# Shaping a nanobody against a NADAR family protein

A valine on a helix of the target, a NADAR family protein from *Clostridium porci*, lies at the centre of the site, where the starting nanobody's CDR loops converge. Hydrophobic helical surface extends to one side of it, and polar residues to the other. Every structure and effect on binding described here comes from computation rather than experiment.

Target sequence: MRRLLTAKEFEEYLQDQQEKASIAAFRDEFDFLSNFYPVKIRYNGVTFHNAEAAFQAQKDPARSKEFAILAPAEAKRLGRRVNLRNNWEDIKVVEMIGILQAKFQQNPEFLKKLLDTGDKVLIEGNTWHDNYWGSCHCAKCKNQGQNMLGRSLMQLREAFRKEIEGYAGN

Starting nanobody: QVQLVESGGGLVQAGGSLRLSCAASGFSISLFAFAWYRQAPGKEREWVAAIYFGNDFKKYADSVKGRFTISRDNAKNTVYLQMNSLKPEDTAVYYCYVPFGERYWGQGTQVTVSA

Structure prediction before any mutation:
């Protein structure tokens, strides 16, 4: 492009580059990042068919096997009815990170896809007001969610990249 | 082989300080969140603190808030618990915890706080 851009054209160019720097929802080619995505995960002696079931099971470990074959929506419903282990709200992110680590360690095809997201910002965008694990796009919530799932995935992506580079350098 | 080794416990007078270390081997701690737990004689193991992302994301039990600080040094593969203004009620075996596919615990380090 040999002509100078107008101020408006340059502004649109910069905004487009910023939008390309992030993945704002876990859909389509990025649906493997969702906790609802079908994937086998072995965690604490049980094999689950998705990360949501693995997570919900940790609320009441004595009932963990009941979650093994559940679809994500079923797992969430059962998870509301269990006897929560002590300090669940304080430890749930520790368990989620462990589950996500297991997901990608045990499924190399999805680890490769995670690494292929490069340094893009990962945001679990939603419209159902989940502002802890994700960030709701609605006008009331205004994309101000904590995005703990996306932040955990980015932390794991970086850590896995470094671990793989360490092995390759040896 | 995944290992967690706690150290830094001991006998201290009320009002004193100790720094606990949890040295990890067999894996990189950067992939994980960590927690400290403690168990007093005849009681159930109770949660004390958690650390998620570097040193910026931390949580504490109400009983230790303002007195204890959890931290991590990924380059040294170590998690820390700085314990200040210790009370006799803090007497316990302290355990480091990581969920690395399974629940891994260190062997524990004894903290004894005398009146």
């Amino acid at each position: 492009m040999r002509r100078l851009l107008t101020a408006k054209e340059f502004e649109e160019y910069l905004q487009d580059q910023q939008e390309k720097a992030s993945i704002a929802a876990f859909r389509d080619e990025f649906d493997f990042l969702s906790n609802f995505y079908p994937v086998k995960i072995r965690y604490n002696g049980v094999t689950f068919h998705n990360a949501e079931a693995a997570f919900q099971a940790q609320k009441d470990p004595a009932r963990s096997k009941e979650f093994a074959i559940l679809a994500p929506a079923e797992a969430k419903r059962l998870g509301r009815r269990v006897n929560l282990r002590n300090n669940w709200e304080d430890i749930k992110v520790v368990e989620m990170i462990g589950i996500l680590q297991a997901k990608f360690q045990q499924n190399p095809e999805f680890l490769k896809k995670l690494l292929d997201t490069g340094d893009k910002v990962l945001i679990e965008g939603n419209t159902w007001h989940d502002n802890y694990w994700g960030s709701c796009h609605c006008a009331k919530c205004k994309n101000q969610g904590q995005n703990m799932l996306g932040r955990s995935l980015m932390q794991l992506r970086e850590a896995f990249r470094k671990e793989i580079e360490g092995y390759a350098g040896n | 082989q995944v290992q967690l080794v706690e150290s830094g416990g001991g006998l201290v007078q009320a009002g004193g300080s100790l720094r606990l270390s949890c040295a990890a081997s067999g894996f990189s701690i950067s992939l994980f969140a960590f927690a400290w737990y403690r168990q007093a004689p005849g009681k159930e193991r109770e949660w004390v603190a958690a650390i998620y992302f570097g040193n910026d994301f931390k949580k504490y039990a109400d009983s230790v808030k303002g007195r204890f600080t959890i931290s991590r040094d990924n380059a040294k593969n170590t998690v820390y618990l700085q314990m200040n203004s210790l009370k006799p009620e803090d007497t316990a075996v302290y355990y480091c915890y990581v969920p690395f596919g399974e629940r891994y615990w260190g062997q524990g380090t004894q903290v004894t706080v005398s009146a």

Numbering is sequential along each chain and follows no antibody scheme. The valine is target Val94, initially contacted by binder Ala33, Tyr52, Tyr97 and Pro99. Each mutant is made from the current lead and compared with it.

## 1. F100T

Binder Phe100, in CDR3, only grazes target Gln101. With threonine, the modelled interaction gets stronger, and this mutant becomes the current lead. Thr100 has no lasting target contact, but binder Tyr52 now meets target Met148, and binder Pro99 meets target Glu95. Removing a little-used ring may let neighbouring residues settle.

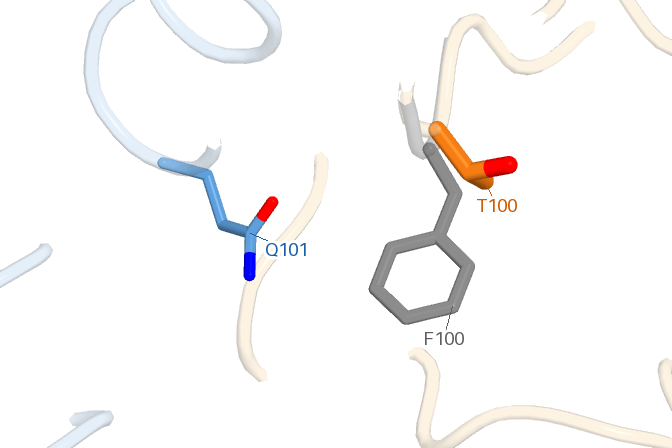
F100T beside target Gln101, with the old side chain gray, the new one orange and target residues blue. These views use one predicted model apiece and draw its polar contacts as dashes; the text follows the consensus of the predictions, so the two can differ.

## 2. P99L

Binder Pro99, in CDR3, rests against target Val94 and Glu95. Leucine is predicted to be very harmful, so proline stays. No reliable pose emerges, leaving the cause uncertain, but proline's compact ring may hold the loop in a shape that fits.

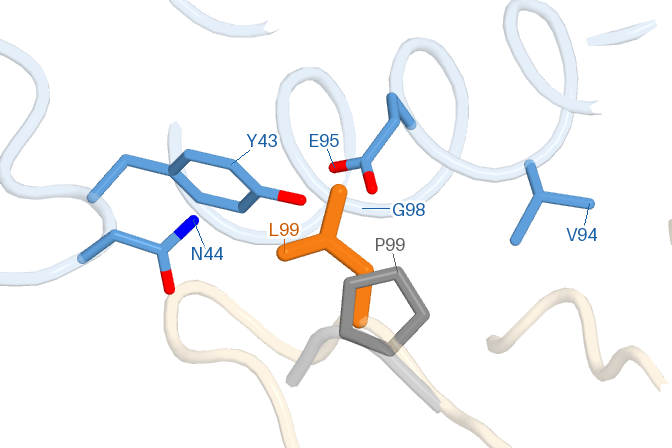
P99L laid onto the earlier design's pose, near target Tyr43, Asn44, Val94, Glu95 and Gly98.

## 3. S28E+E102D

Binder Ser28, in CDR1, brushes target Glu163, while binder Glu102, in CDR3, skims target Asn44 and Gly45. The pair is expected to reduce affinity and is dropped. Both new side chains remain marginal, and binder Phe53 trades target Leu156 for Met148 and Arg151. Repulsion between binder Glu28 and target Glu163 is plausible, although neither edit is tested alone.

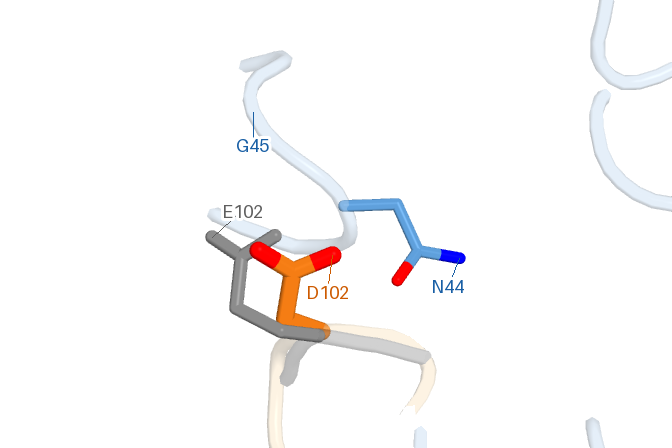
E102D with target Asn44 and Gly45.

## 4. A33G

In CDR1, binder Ala33 sits against target Val94 and Ile97. The glycine mutant is a better predicted binder and becomes the current lead. Gly33 touches those residues only lightly, while binder Phe53 gains target Val93, Met148 and Arg151 and loses Leu156. Deleting the methyl group probably relieves crowding against the helix.

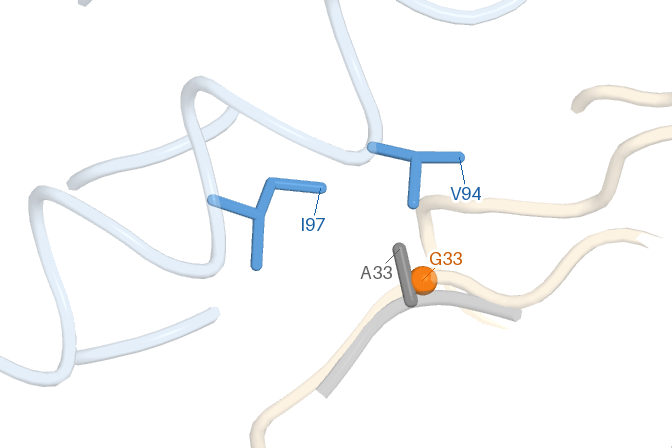
A33G with target Val94 and Ile97.

## 5. L31S+F32I

Also in CDR1, binder Leu31 covers target Leu156, Ala159 and Phe160, and binder Phe32 lies against target Gly98 and Gln101. The predicted effect is strongly negative, and both edits are discarded. Ser31 and Ile32 make only glancing contacts. A small polar serine probably covers the hydrophobic patch poorly, though losing the neighbouring ring could matter as much.

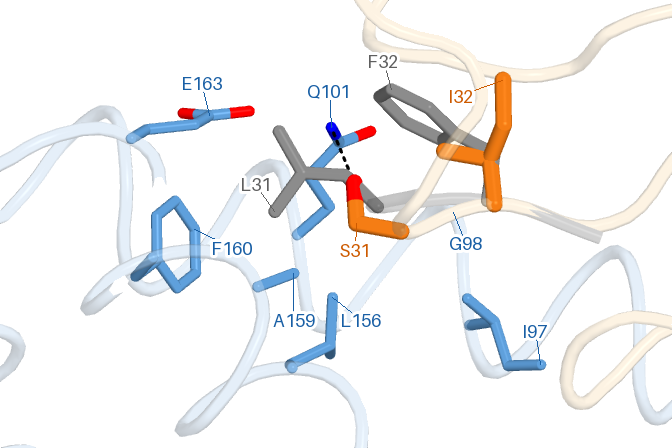
L31S+F32I with target Ile97, Gly98, Gln101, Leu156, Ala159, Phe160 and Glu163.

## 6. R103H

Binder Arg103, in CDR3, contacts target Asn44 and Pro61 and hydrogen-bonds to target Gln58, close to the like charge of target Arg85. Histidine leaves predicted affinity about the same and is not adopted. It keeps a backbone hydrogen bond to target Asn44, and its side chain bonds to target Asn44, Gln58 and Glu95. One polar network apparently substitutes for another.

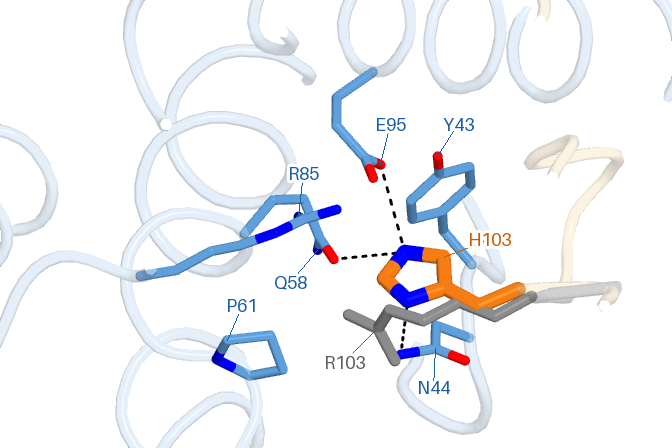
R103H with target Tyr43, Asn44, Gln58, Pro61, Arg85 and Glu95.

## 7. F57M

Binder Phe57, in CDR2, leans on target Arg151. Methionine is predicted to be harmless but offers no gain, so the current lead stands. Met57 only brushes target Met148 and Arg151. Shifts elsewhere, including a new hydrogen bond from binder Ser30 to target Glu163, may compensate.

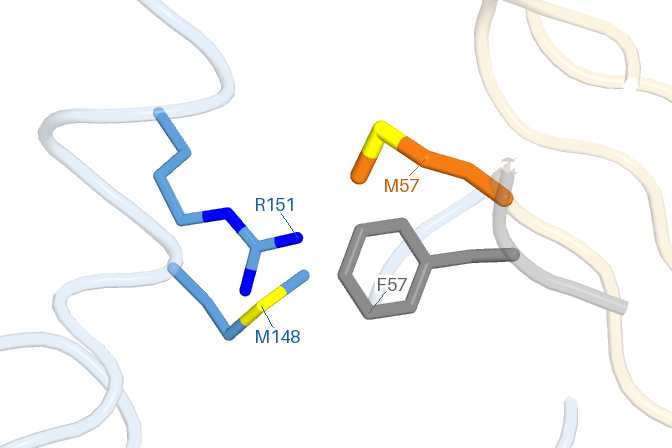
F57M with target Met148 and Arg151.

## 8. Y52G+E102Q

Binder Tyr52, in CDR2, presses on target Val93, Ile97 and Met148, whereas binder Glu102 hardly reaches target Asn44 and Gly45. Together the edits are expected to enhance affinity, and both enter the current lead. Gly52 and Gln102 make little contact, but binder Phe53 shifts back to target Leu156 and binder Phe57 takes over target Val93. Extra room for these rings may help, as may removing a charge; the two contributions cannot be separated.

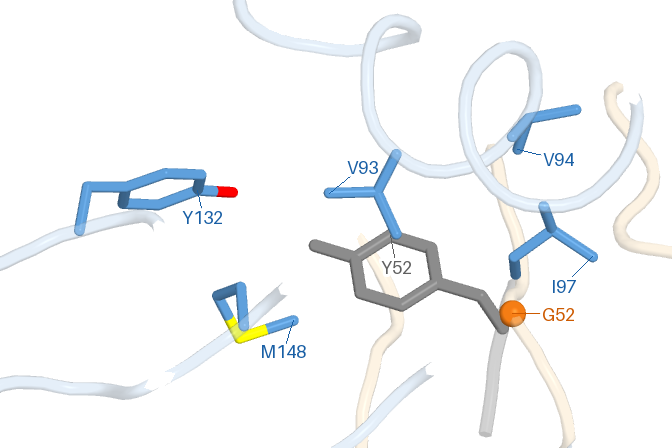
Y52G with target Val93, Val94, Ile97, Tyr132 and Met148.

## 9. G33V

Binder Gly33 lies just within reach of target Val94 and Ile97. Valine gives a far poorer predicted binder, and glycine is retained. The mutant cannot be placed confidently on the target. Since even alanine fares less well than glycine, a branched side chain probably lacks room here.

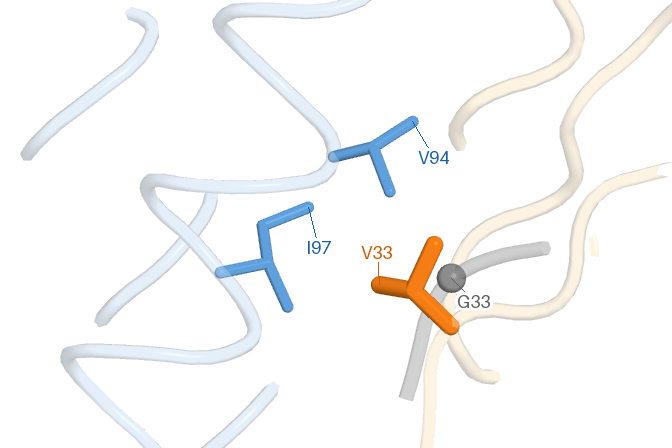
G33V with target Val94 and Ile97.

## 10. F57L

Binder Phe57 now rests on target Val93. The modelled interaction gets weaker with leucine, which is set aside. Leu57 contacts target Met148 instead, and binder Trp47, in the framework, loses target Ile91. An aromatic ring may matter more once binder Tyr52 is gone, which would fit the earlier tolerance of methionine.

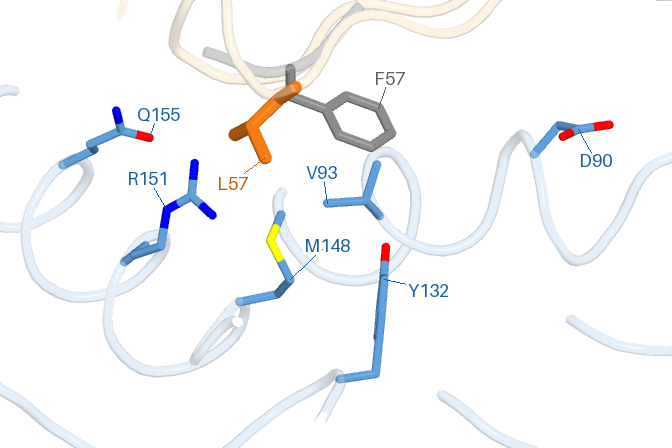
F57L with target Asp90, Val93, Tyr132, Met148, Arg151 and Gln155.

## 11. F57Y

The same binder Phe57, against target Val93, changes to tyrosine. The predicted effect is neutral, and phenylalanine stays. Tyr57 preserves that contact, adds target Met148 and hydrogen-bonds to the backbone of target Asp90. The ring seems sufficient, with the new bond perhaps only repaying the cost of stripping water from the hydroxyl.

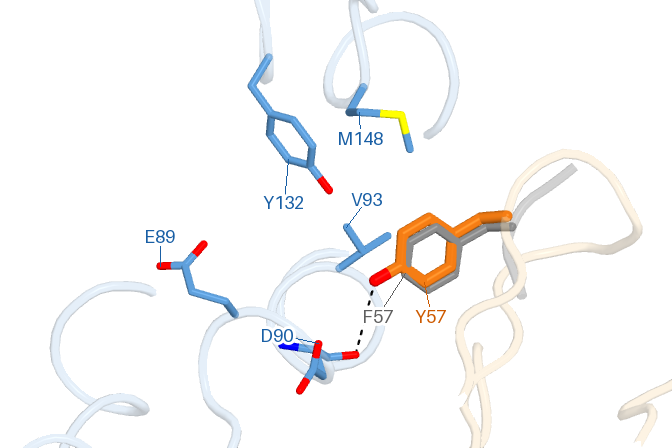
F57Y with target Glu89, Asp90, Val93, Tyr132 and Met148.

## 12. G101Y

Binder Gly101, in CDR3, forms a backbone-to-backbone hydrogen bond with target Asn44. Tyrosine is expected to leave affinity much as it is, and is not carried forward. The bond survives, although binder Arg103 loses target Pro61. The tolerance probably reflects a contact that needs only the main chain.

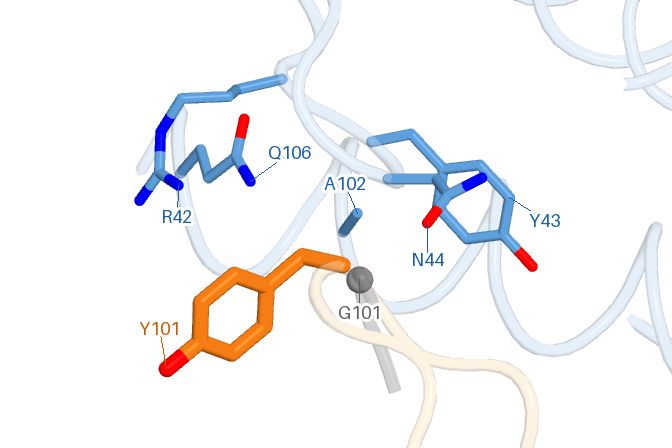
G101Y with target Arg42, Tyr43, Asn44, Ala102 and Gln106.

## 13. F34L

Binder Phe34, in CDR1, has only a faint contact with target Val94. The leucine mutant is a comparable predicted binder, so the current lead is unchanged. Leu34 is similarly peripheral, and binder Leu31 loses target Leu156. The ring appears to contribute little directly to the interface.

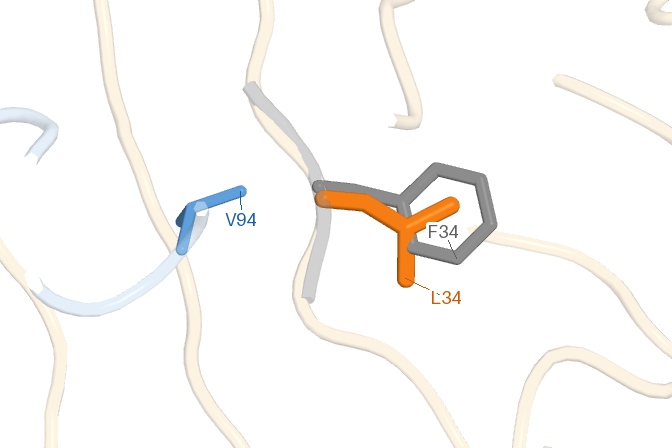
F34L with target Val94.

## 14. R103S

Binder Arg103 still engages target Asn44, Gln58 and Pro61, near target Arg85. With serine, the modelled interaction holds about steady, and arginine remains. Ser103 bonds to target Asn44 through both backbone and side chain, while binder Pro99 gains target Tyr43. Relief of charge repulsion may offset the lost contacts, or the backbone bond shared by arginine, histidine and serine may be what counts.

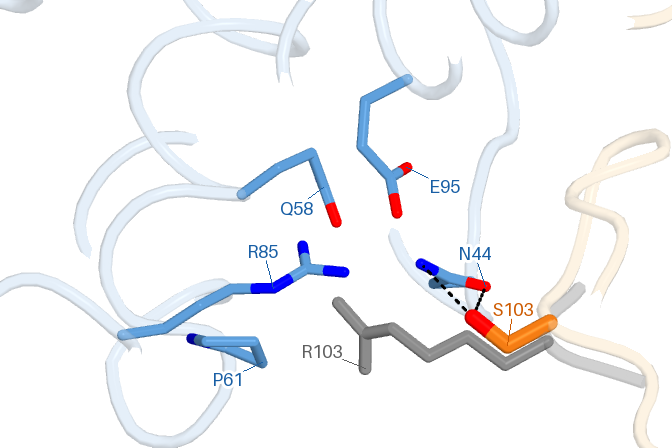
R103S with target Asn44, Gln58, Pro61, Arg85 and Glu95.

## 15. P99I

Binder Pro99 remains seated on target Val94 and Glu95. Isoleucine is expected to reduce affinity sharply and is rejected. As with leucine, there is no dependable pose to inspect. Both results suggest that hydrophobic bulk cannot replace proline's compact shape or backbone constraint.

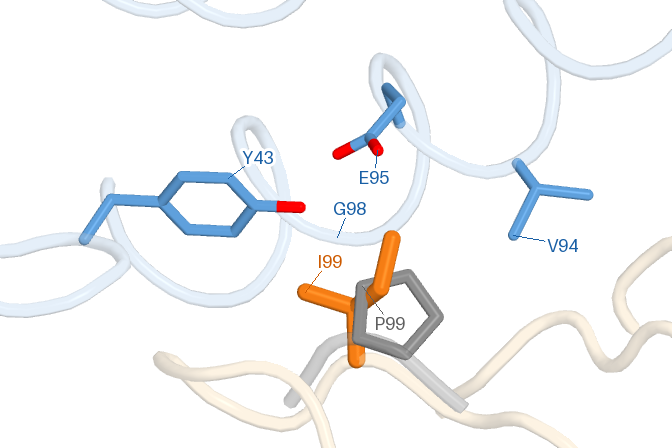
P99I with target Tyr43, Val94, Glu95 and Gly98.

## The final design and the target's preferences

The best design is mutant 8, which carries A33G+Y52G+F100T+E102Q. It is a far better predicted binder than the starting nanobody, and its interface is modelled with confidence.

Final nanobody: QVQLVESGGGLVQAGGSLRLSCAASGFSISLFGFAWYRQAPGKEREWVAAIGFGNDFKKYADSVKGRFTISRDNAKNTVYLQMNSLKPEDTAVYYCYVPTGQRYWGQGTQVTVSA

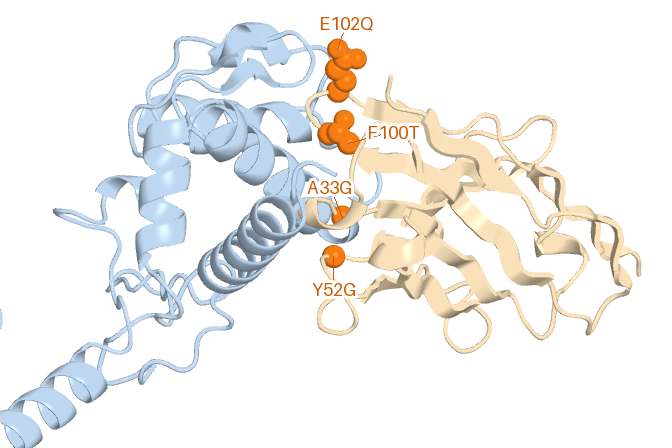
The whole final complex, with the target pale blue, the binder pale orange and side chains that differ from the start as orange spheres.

The predictions favor hydrophobic coverage of the target helices. Binder Leu31 covers target Leu156, Ala159 and Phe160, binder Phe32 meets target Gln101, and binder Phe53 spans target Ile97 and Leu156. Binder position 57 suits phenylalanine or tyrosine against target Val93. Near target Val94, compactness is preferred, with glycine at binder position 33 and proline at 99. Binder Thr100 is favored over phenylalanine, and binder Gly52 and Gln102 are supported as a pair.

Polar contacts surround this centre. Binder Lys59 forms a salt bridge with target Asp90, binder Tyr97 bonds to target Arg85 and Glu95, and binder Ser28 and Ser30 bond to target Glu163, although none is tested alone. Binder positions 101 and 103 hold target Asn44 through their backbones and accept the side chains tried.

The predictions argue against leucine or isoleucine at binder position 99, added bulk at 33, leucine at 57 alongside Gly52, and the pairs L31S+F32I and S28E+E102D. Overall, they favor keeping the hydrophobic contacts and giving them room to settle.